Side-chain swaps in a nanobody against a FlgD Ig-like domain

The target is a FlgD Ig-like domain-containing protein from unclassified Elusimicrobiota: MAALAILCAGTLRAEGNPVQYLPGMAASGGLPREIITDLTNYPNPFDSRKPGMEGQTLISYMLAKDAKVSVEVYGLLGHRVRSWEFTAGANGGRQGSNLITWDGTNDAGRKVSKGGYLAQIVIETPETTVTAVRKIGVIH

The starting nanobody, numbered sequentially like the target, is: QVQLVETGGGLVQPGGSLRLSCTASGFTFSLRDMTWYRQAPGKQRELVAVISQDGDITNYTDSVRGRFTISRDNTKNMVYLQMNSLKPEDTAVYYCNVFGNDSWGQGTQVTVSS

In silico complex, binder last:
């Protein structure tokens, strides 16, 4: 599964699955070498009918630096159900931890059906575009 | 390696207050979101509160919203949980952590009983 990968200068890649951390590469001093690391969400799956934080999932990732970020959630057949865009330097696009809450609603504010979804994190820098993904389960 | 030390637990009457503290080390504290979890006897650990790296975003589980307040002091590498209007169902061991981290401190016991 995980192969040793050393990213060249000016190019960063992150694998968007449950084992997204590059093997053999340790983050220095708490800042990652890859542009995005530690992509996860909790709870997973989540029951969108529950009140409060239990009815939401917290999508979390680390960025090595400020960057423009898009977060998009797709159904498994490829339709987009929700999106966010974040400017560099604010939550969603800031160096260090970023925290995005999804309550299981689509862009129109309606609850999505139970099932599997894919959260896609797209990080844009002047040098490159990096994409990471996370599978999210919605239960009812 | 992440190290977390929770303090401030104790025995308190219903309606009382406690302030929990968490000292964190082994990572760049000011760049990480921090959490409080709790685990009651025989139950799974549950997320109670989260605070963003600079403190501008907080969220709480519904059962504590309005009663508990998470805060942080990045100059001291500390996270706090102010717990007001405590109820017997708040009885648990409380743990702080870095969001997403799977290593835990010893926690601090909170017991609400009359």
């Amino acid at each position: 599964m995980a192969a040793l990968a050393i990213l060249c200068a000016g190019t960063l890649r992150a694998e968007g699955n449950p084992v997204q951390y590059l093997p053999g590469m340790a983050a220095s001093g708490g800042l990652p070498r890859e542009i995005i690391t530690d992509l996860t969400n909790y709870p997973n799956p989540f029951d969108s009918r529950k009140p409060g934080m239990e009815g939401q999932t917290l999508i979390s990732y680390m960025l090595a630096k400020d960057a423009k970020v898009s977060v998009e959630v797709y159904g498994l057949l490829g339709h987009r159900v929700r999106s966010w865009e974040f400017t560099a330097g604010a939550n969603g696009g800031r160096q260090g931890s970023n925290l995005i809450t999804w309550d299981g609603t689509n862009d129109a504010g309606r609850k999505v059906s139970k099932g599997g979804y894919l959260a896609q994190i797209v990080i844009e820098t002047p040098e490159t575009t990096v994409t990471a993904v996370r599978k999210i389960g919605v239960i009812h | 390696q992440v190290q977390l030390v929770e303090t401030g637990g104790g025995l308190v009457q219903p309606g009382g207050s406690l302030r929990l503290s968490c000292t964190a080390s082994g990572f760049t504290f000011s760049l990480r979101d921090m959490t409080w979890y709790r685990q009651a006897p025989g139950k799974q650990r549950e997320l109670v509160a989260v605070i963003s790296q600079d403190g501008d975003i907080t969220n709480y589980t519904d059962s504590v919203r309005g009663r508990f307040t998470i805060s942080r002091d990045n100059t001291k590498n500390m996270v706090y949980l102010q717990m007001n209007s405590l109820k017997p169902e708040d009885t648990a061991v409380y743990y702080c952590n870095v969001f997403g981290n799977d290593s835990w401190g010893q926690g601090t016991q909170v017991t609400v009983s009359s």

All structures and binding effects described here are computed, and none is measured.

The first mutant changes Ser52 to Leu and Gln53 to Leu in the binder's CDR2, and is expected to be a far weaker binder. In the starting design, Ser52 only grazes target Arg94, while Gln53 rests against that arginine and hydrogen-bonds to the backbone of target Gln95 and Ser97. The mutant has no reliable pose. A leucine side chain cannot make those hydrogen bonds, though added bulk at 52 may also matter.

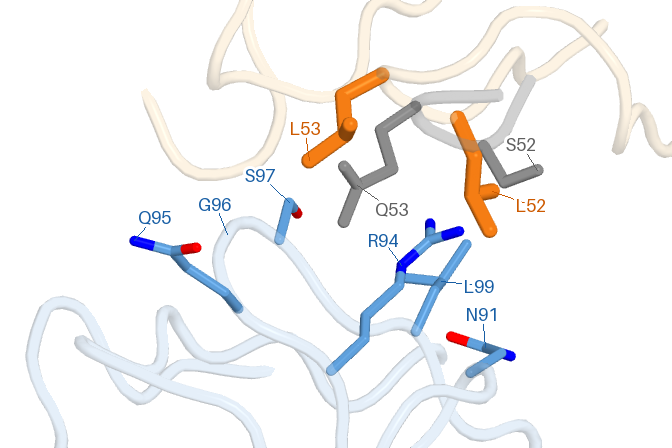
Ser52 to Leu and Gln53 to Leu near target Arg94, Gln95 and Ser97, with old side chains gray, new ones orange and target residues blue. Each close-up shows one of several predicted models, with close polar atoms joined by dashes; the discussion ignores those that don't recur across predictions.

Asp56 to Glu with Asn59 to Ile, both in CDR2, ranks better. Asp56 forms a salt bridge with target Arg94, whereas Glu56 finds no lasting partner. Asn59 touches target Met53 and hydrogen-bonds to target Gln56; Ile59 gives up that bond but lies against both Met53 and Leu99. Binder Leu31 and Asp62 lose contact with target Leu31 and Pro51, respectively. Better nonpolar packing at 59 plausibly outweighs these losses, although the swaps are not separated. This mutant becomes the running best.

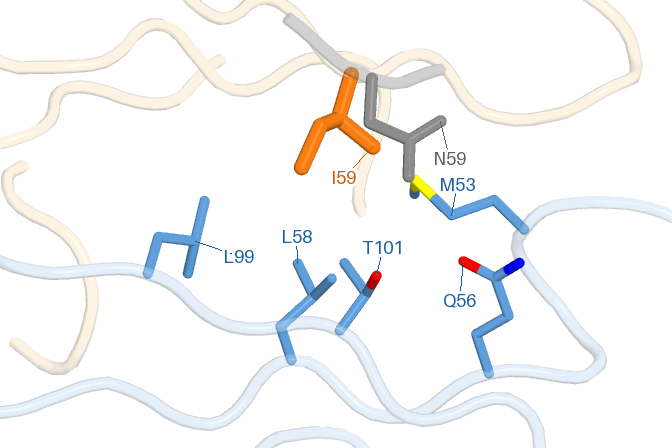
Asn59 to Ile, with target Met53, Gln56 and Leu99.

Ser52 to Trp with Ile57 to Asp, again in CDR2, is expected to hurt badly. Trp52 reaches target Asn91 and Leu99 and hydrogen-bonds to the former, while Asp57 drops the contact Ile57 has with Asn91. The binder shifts, Phe99 in its CDR3 meets target Tyr42, and Ile59 comes off target Leu99. The large indole may make its contacts at the cost of displacing the rest of the binder.

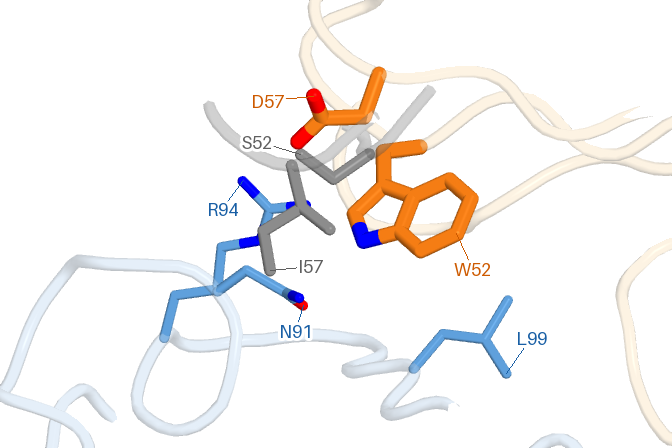
Ser52 to Trp and Ile57 to Asp, with target Asn91, Arg94 and Leu99.

A mutant carrying Asp33 to Leu in CDR1 and Phe99 to Leu in CDR3 ranks far worse. Asp33 sits against target Ser97 and bonds to it through its own backbone; Leu33 lies on target Leu99 instead. At binder position 99, contact moves from target Leu58 and Ser60 to Tyr42 and Leu58. The pose changes, giving binder Leu47, Val50 and Asp54 new contacts, but binder Leu31 loses its backbone pairing with Ser97 and Arg32 leaves target Met62. Loosening CDR1 is a likely cost, with neither swap singled out.

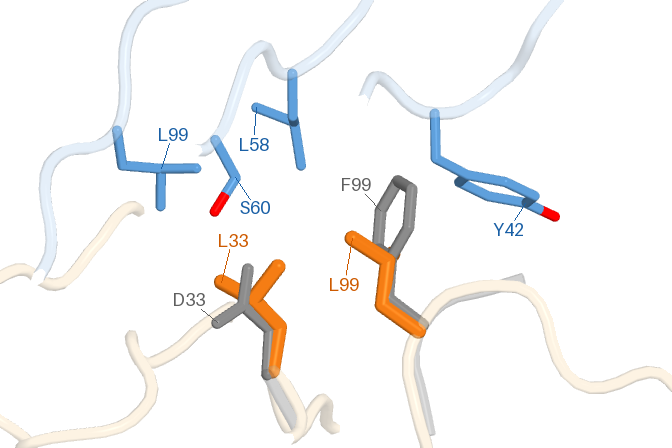
Asp33 to Leu and Phe99 to Leu near target Tyr42, Leu58, Ser60 and Leu99, with the old binder laid onto the new pose.

Changing Arg32 to Tyr and Asp33 to Phe in CDR1 is expected to weaken binding greatly. The original pair contacts target Met62 and Ser97, and with the replacements the binder cannot be placed with confidence. Adjacent aromatic rings may be too bulky for a loop that runs so close to the target strand.

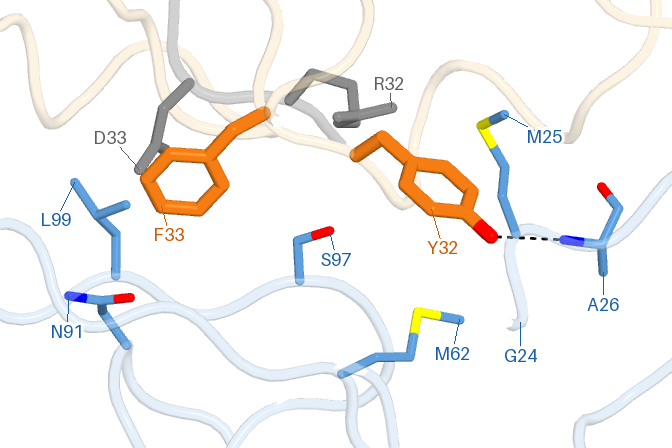
Arg32 to Tyr and Asp33 to Phe, with target Met62, Ser97 and Leu99.

Ile59 to Gly, alone in CDR2, ranks much worse. The isoleucine covers target Met53 and Leu99, and the glycine mutant settles into no dependable pose. Removing the side chain presumably leaves that nonpolar patch bare, and may also make the binder's backbone too flexible.

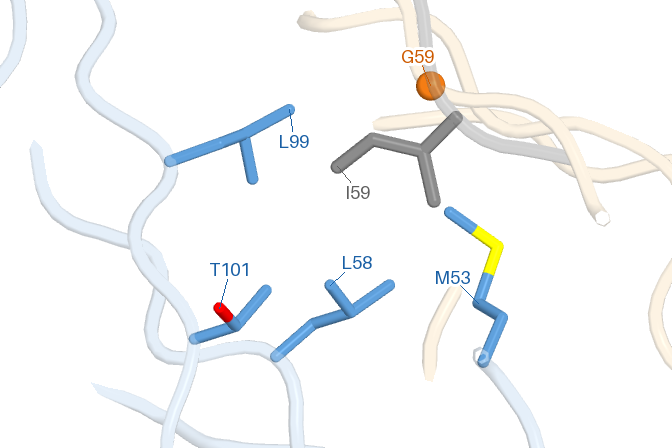
Ile59 to Gly, with target Met53, Leu58 and Leu99.

Ser52 to Asp with Gln53 to Asn in CDR2 is expected to give a much weaker binder. No trustworthy pose remains to replace the one in which both residues meet target Arg94. Asparagine keeps the amide but is a carbon shorter, so it may fall short of the target backbone at Gln95 and Ser97. An acid near Arg94 looks attractive in principle, but does not rescue this pair.

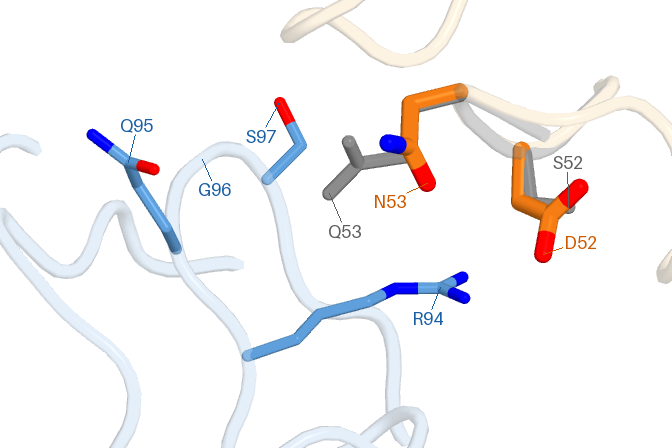
Ser52 to Asp and Gln53 to Asn near target Arg94, Gln95 and Ser97, with the mutant laid onto the earlier pose.

Phe99 to Asp in CDR3 ranks far worse. The ring's packing against target Leu58 and Ser60 gives way to a hydrogen bond with Ser60. In the binder's framework, Asp62 picks up target Met53 as Leu47 loses it. The hydrogen bond probably cannot repay the lost packing and the cost of placing a charge beside a leucine.

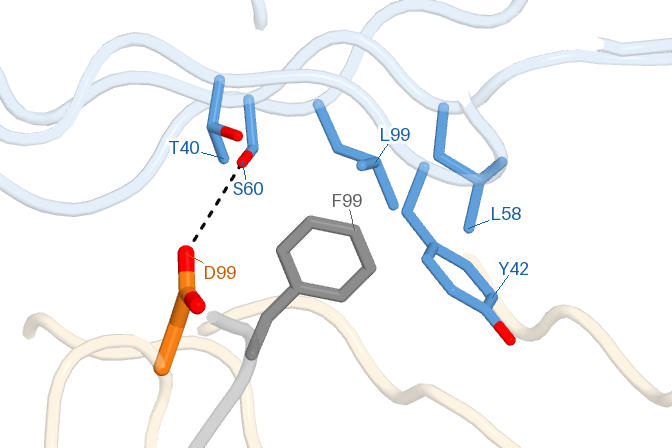
Phe99 to Asp, with target Leu58 and Ser60.

Phe99 to Trp, at the same CDR3 position, ranks about the same as the running best. Tryptophan keeps target Leu58 and Ser60, adds Tyr42 and hydrogen-bonds to Ser60, while binder Asp54 gains packing against target Arg94. The site evidently has room for a larger ring, but the contacts do not explain why nothing is gained. Phenylalanine stays.

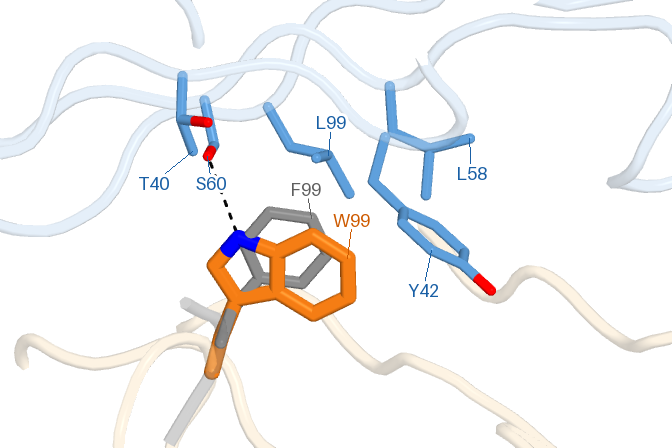
Phe99 to Trp, with target Tyr42, Leu58 and Ser60.

Arg32 to Leu in CDR1 is expected to hurt. Both side chains lie against target Met62, but the binder moves and its Ile59 loses target Leu99. Leucine also cannot form the salt bridge to target Asp38 that arginine makes in the starting design. That bridge is not steady in the running best, so it is only a tentative explanation.

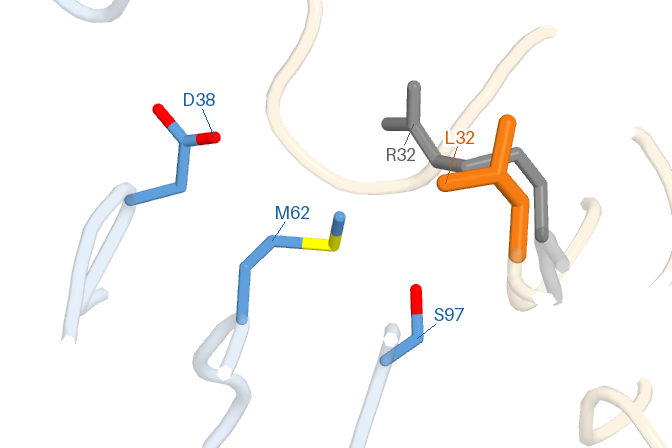
Arg32 to Leu, with target Asp38, Met62 and Ser97.

Phe99 to Met in CDR3 is expected to help. Methionine retains target Leu58 and Ser60 and extends to Thr40 and Tyr42, and the backbone of framework Leu47 gains a hydrogen bond to that tyrosine. A flexible nonpolar chain may follow the surface of these target strands more easily than a rigid ring. Met99 joins Glu56 and Ile59 in the running best.

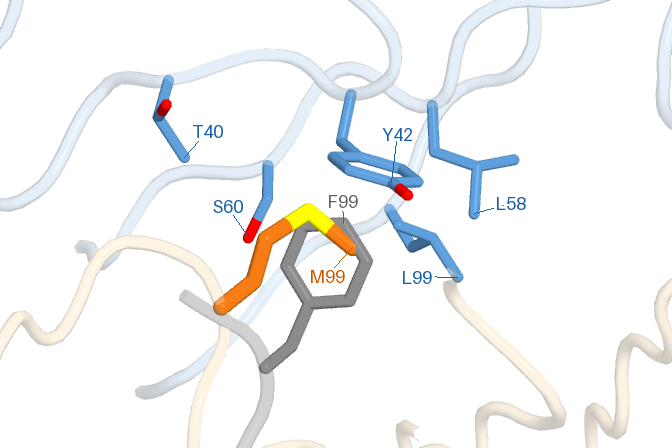
Phe99 to Met, with target Thr40, Tyr42, Leu58 and Ser60.

Ile59 to Tyr in CDR2 ranks worse. Tyrosine leaves target Met53, spreads over Leu58, Leu99 and Thr101, and hydrogen-bonds to the backbone of Leu99. Meanwhile binder Leu31 loses target Gly96. The wider reach is no advantage, perhaps because a compact side chain covers Met53 without disturbing CDR1.

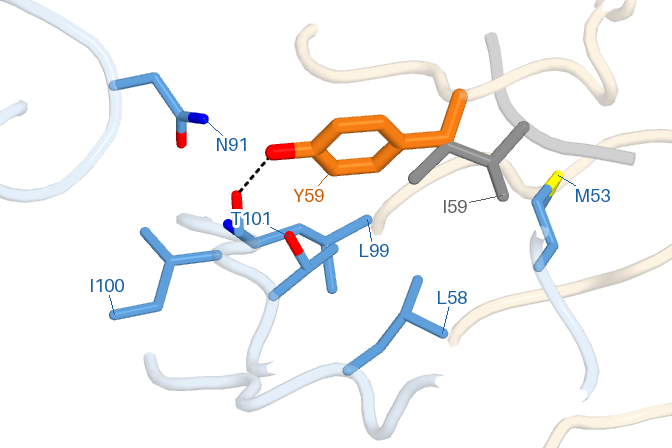
Ile59 to Tyr, with target Met53, Leu58, Leu99 and Thr101.

Asp33 to Asn in CDR1 with Gln53 to Asn in CDR2 is expected to hurt severely. Residue 33 trades target Ser97 for a hydrogen bond to Ser60. Asn53 bonds to Ser97 but lacks the glutamine's contacts with Arg94 and Gln95. In the altered pose, binder Glu56, Ile57 and Thr61 find new partners, while binder Leu31 loses target Gln95, Gly96 and its backbone pairing with Ser97. Even conservative swaps seem able to unseat this region, though the share of each is unknown.

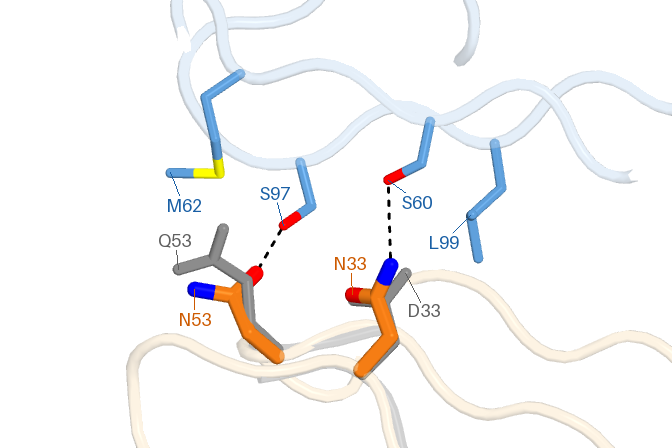
Asp33 to Asn and Gln53 to Asn near target Ser60, Met62 and Ser97, with the old binder laid onto the new pose.

Arg32 to Lys in CDR1 with Asp54 to Tyr in CDR2 is expected to make a weaker binder. Here arginine and lysine both bridge to target Asp38 and touch Met62. Tyr54 merely rests on target Arg94, where Asp54 forms a salt bridge. Binder Glu56 takes over that pairing, and Leu47 loses its bond to target Tyr42. The contacts point more toward position 54, but lysine is not cleared.

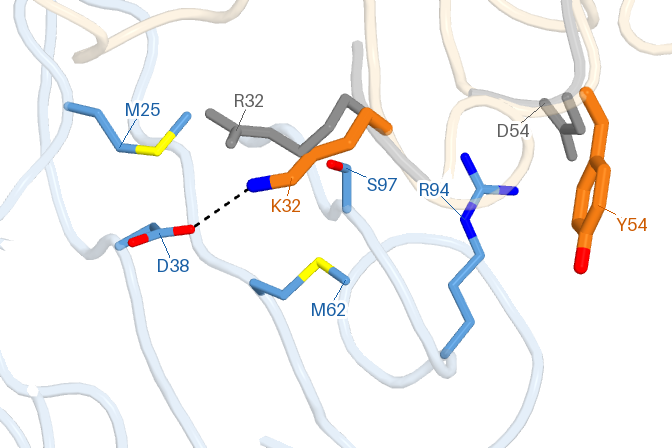
Arg32 to Lys and Asp54 to Tyr, with target Asp38, Met62 and Arg94.

Gln53 to Pro in CDR2 ranks far worse. The glutamine's grip on target Arg94, Gln95 and Ser97 is gone, and the modelled pose becomes uncertain. Proline offers no side-chain hydrogen bonds and may distort the loop. Together with the leucine and asparagine mutants, this suggests a need for both the length and the amide of glutamine.

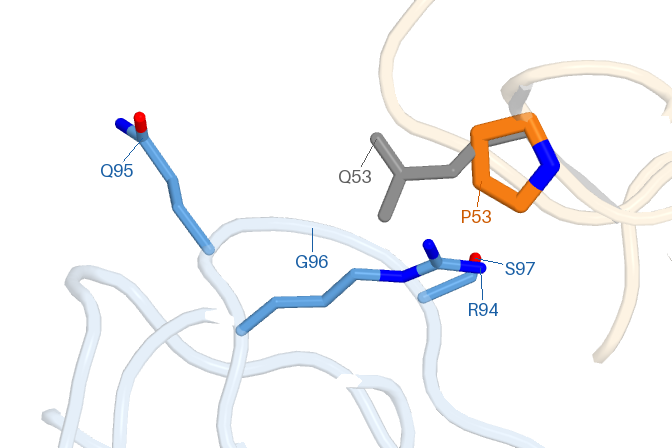
Gln53 to Pro near target Arg94, Gln95 and Ser97, with the mutant laid onto the earlier pose.

Met99 to Leu with Gly100 to Ala, both in CDR3, is expected to make little difference. Leucine only brushes the target surface around Thr40, Tyr42 and Ser60 that methionine covers, and binder Leu47 loses its bond to Tyr42. Ala100 contacts target Asp38, where glycine just skims Thr40. The effects may cancel, and neither swap is kept.

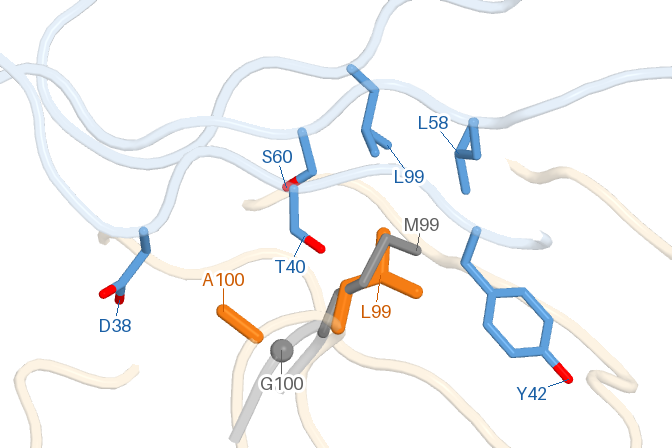
Met99 to Leu and Gly100 to Ala, with target Asp38, Thr40, Tyr42 and Ser60.

Ile57 to Asp in CDR2 with Met99 to Phe in CDR3 ranks better. Asp57 has no persistent target contact, where isoleucine touches Asn91. The restored phenylalanine sits on target Ser60 and Leu99, giving up Thr40, Tyr42 and Leu58. These contacts do not explain the gain. However, this mutant differs only by Asp57 from the earlier running best that methionine improved on, so Asp57 appears helpful alongside Phe99. It also differs only at 52 from the Trp52 mutant, which implicates tryptophan in that loss. Both swaps are kept.

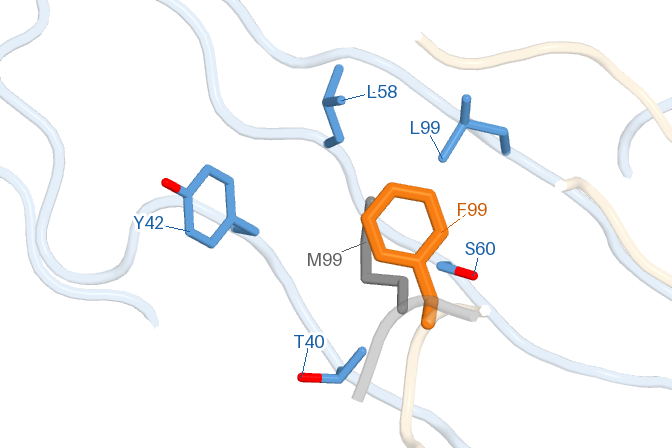
Met99 to Phe, with target Thr40, Tyr42, Leu58, Ser60 and Leu99.

This mutant is the best overall. It carries Asp56 to Glu, Ile57 to Asp and Asn59 to Ile, has a confidently predicted interface, and is expected to be a far stronger binder than the start.

Its sequence is: QVQLVETGGGLVQPGGSLRLSCTASGFTFSLRDMTWYRQAPGKQRELVAVISQDGEDTIYTDSVRGRFTISRDNTKNMVYLQMNSLKPEDTAVYYCNVFGNDSWGQGTQVTVSS

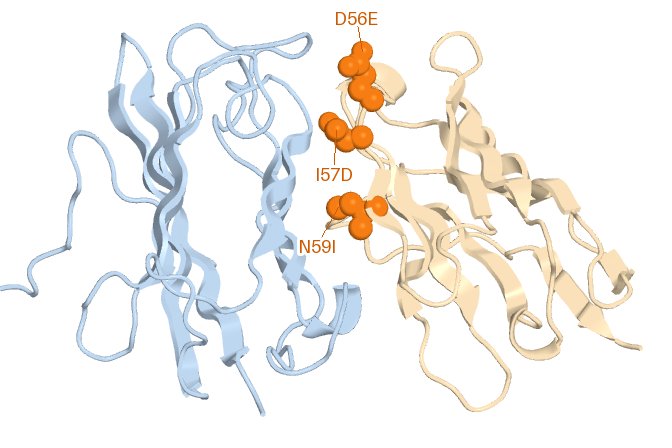
The final complex, with the target pale blue, the binder pale orange and side chains that differ from the start as orange spheres.

The predictions favor a binder that holds the target from Arg94 to Ser97 with precise polar contacts. Binder Leu31 and Asp33 bond to Ser97 through their backbones, Gln53 reaches the target backbone, and Asp54 pairs with Arg94. Arg32 supplies a long, positive side chain for target Asp38 and Met62. In the framework, Tyr37 and Leu47 meet target Tyr42, and Asp62 meets Gly52 and Met53.

Nearby, the predictions favor nonpolar packing: a compact isoleucine at binder position 59 against target Met53, and a sizeable hydrophobic residue such as phenylalanine or methionine at 99 near target Ser60. Binder positions 56 and 57 can be acidic without steady contacts. They disfavor bulk at 52, glycine or tyrosine at 59, aspartate at 99, and the replacements tried at 32, 33, 53 and 54, though most of that last group come paired with another swap. Added contacts are a poor trade when they pull CDR1 away from target Ser97.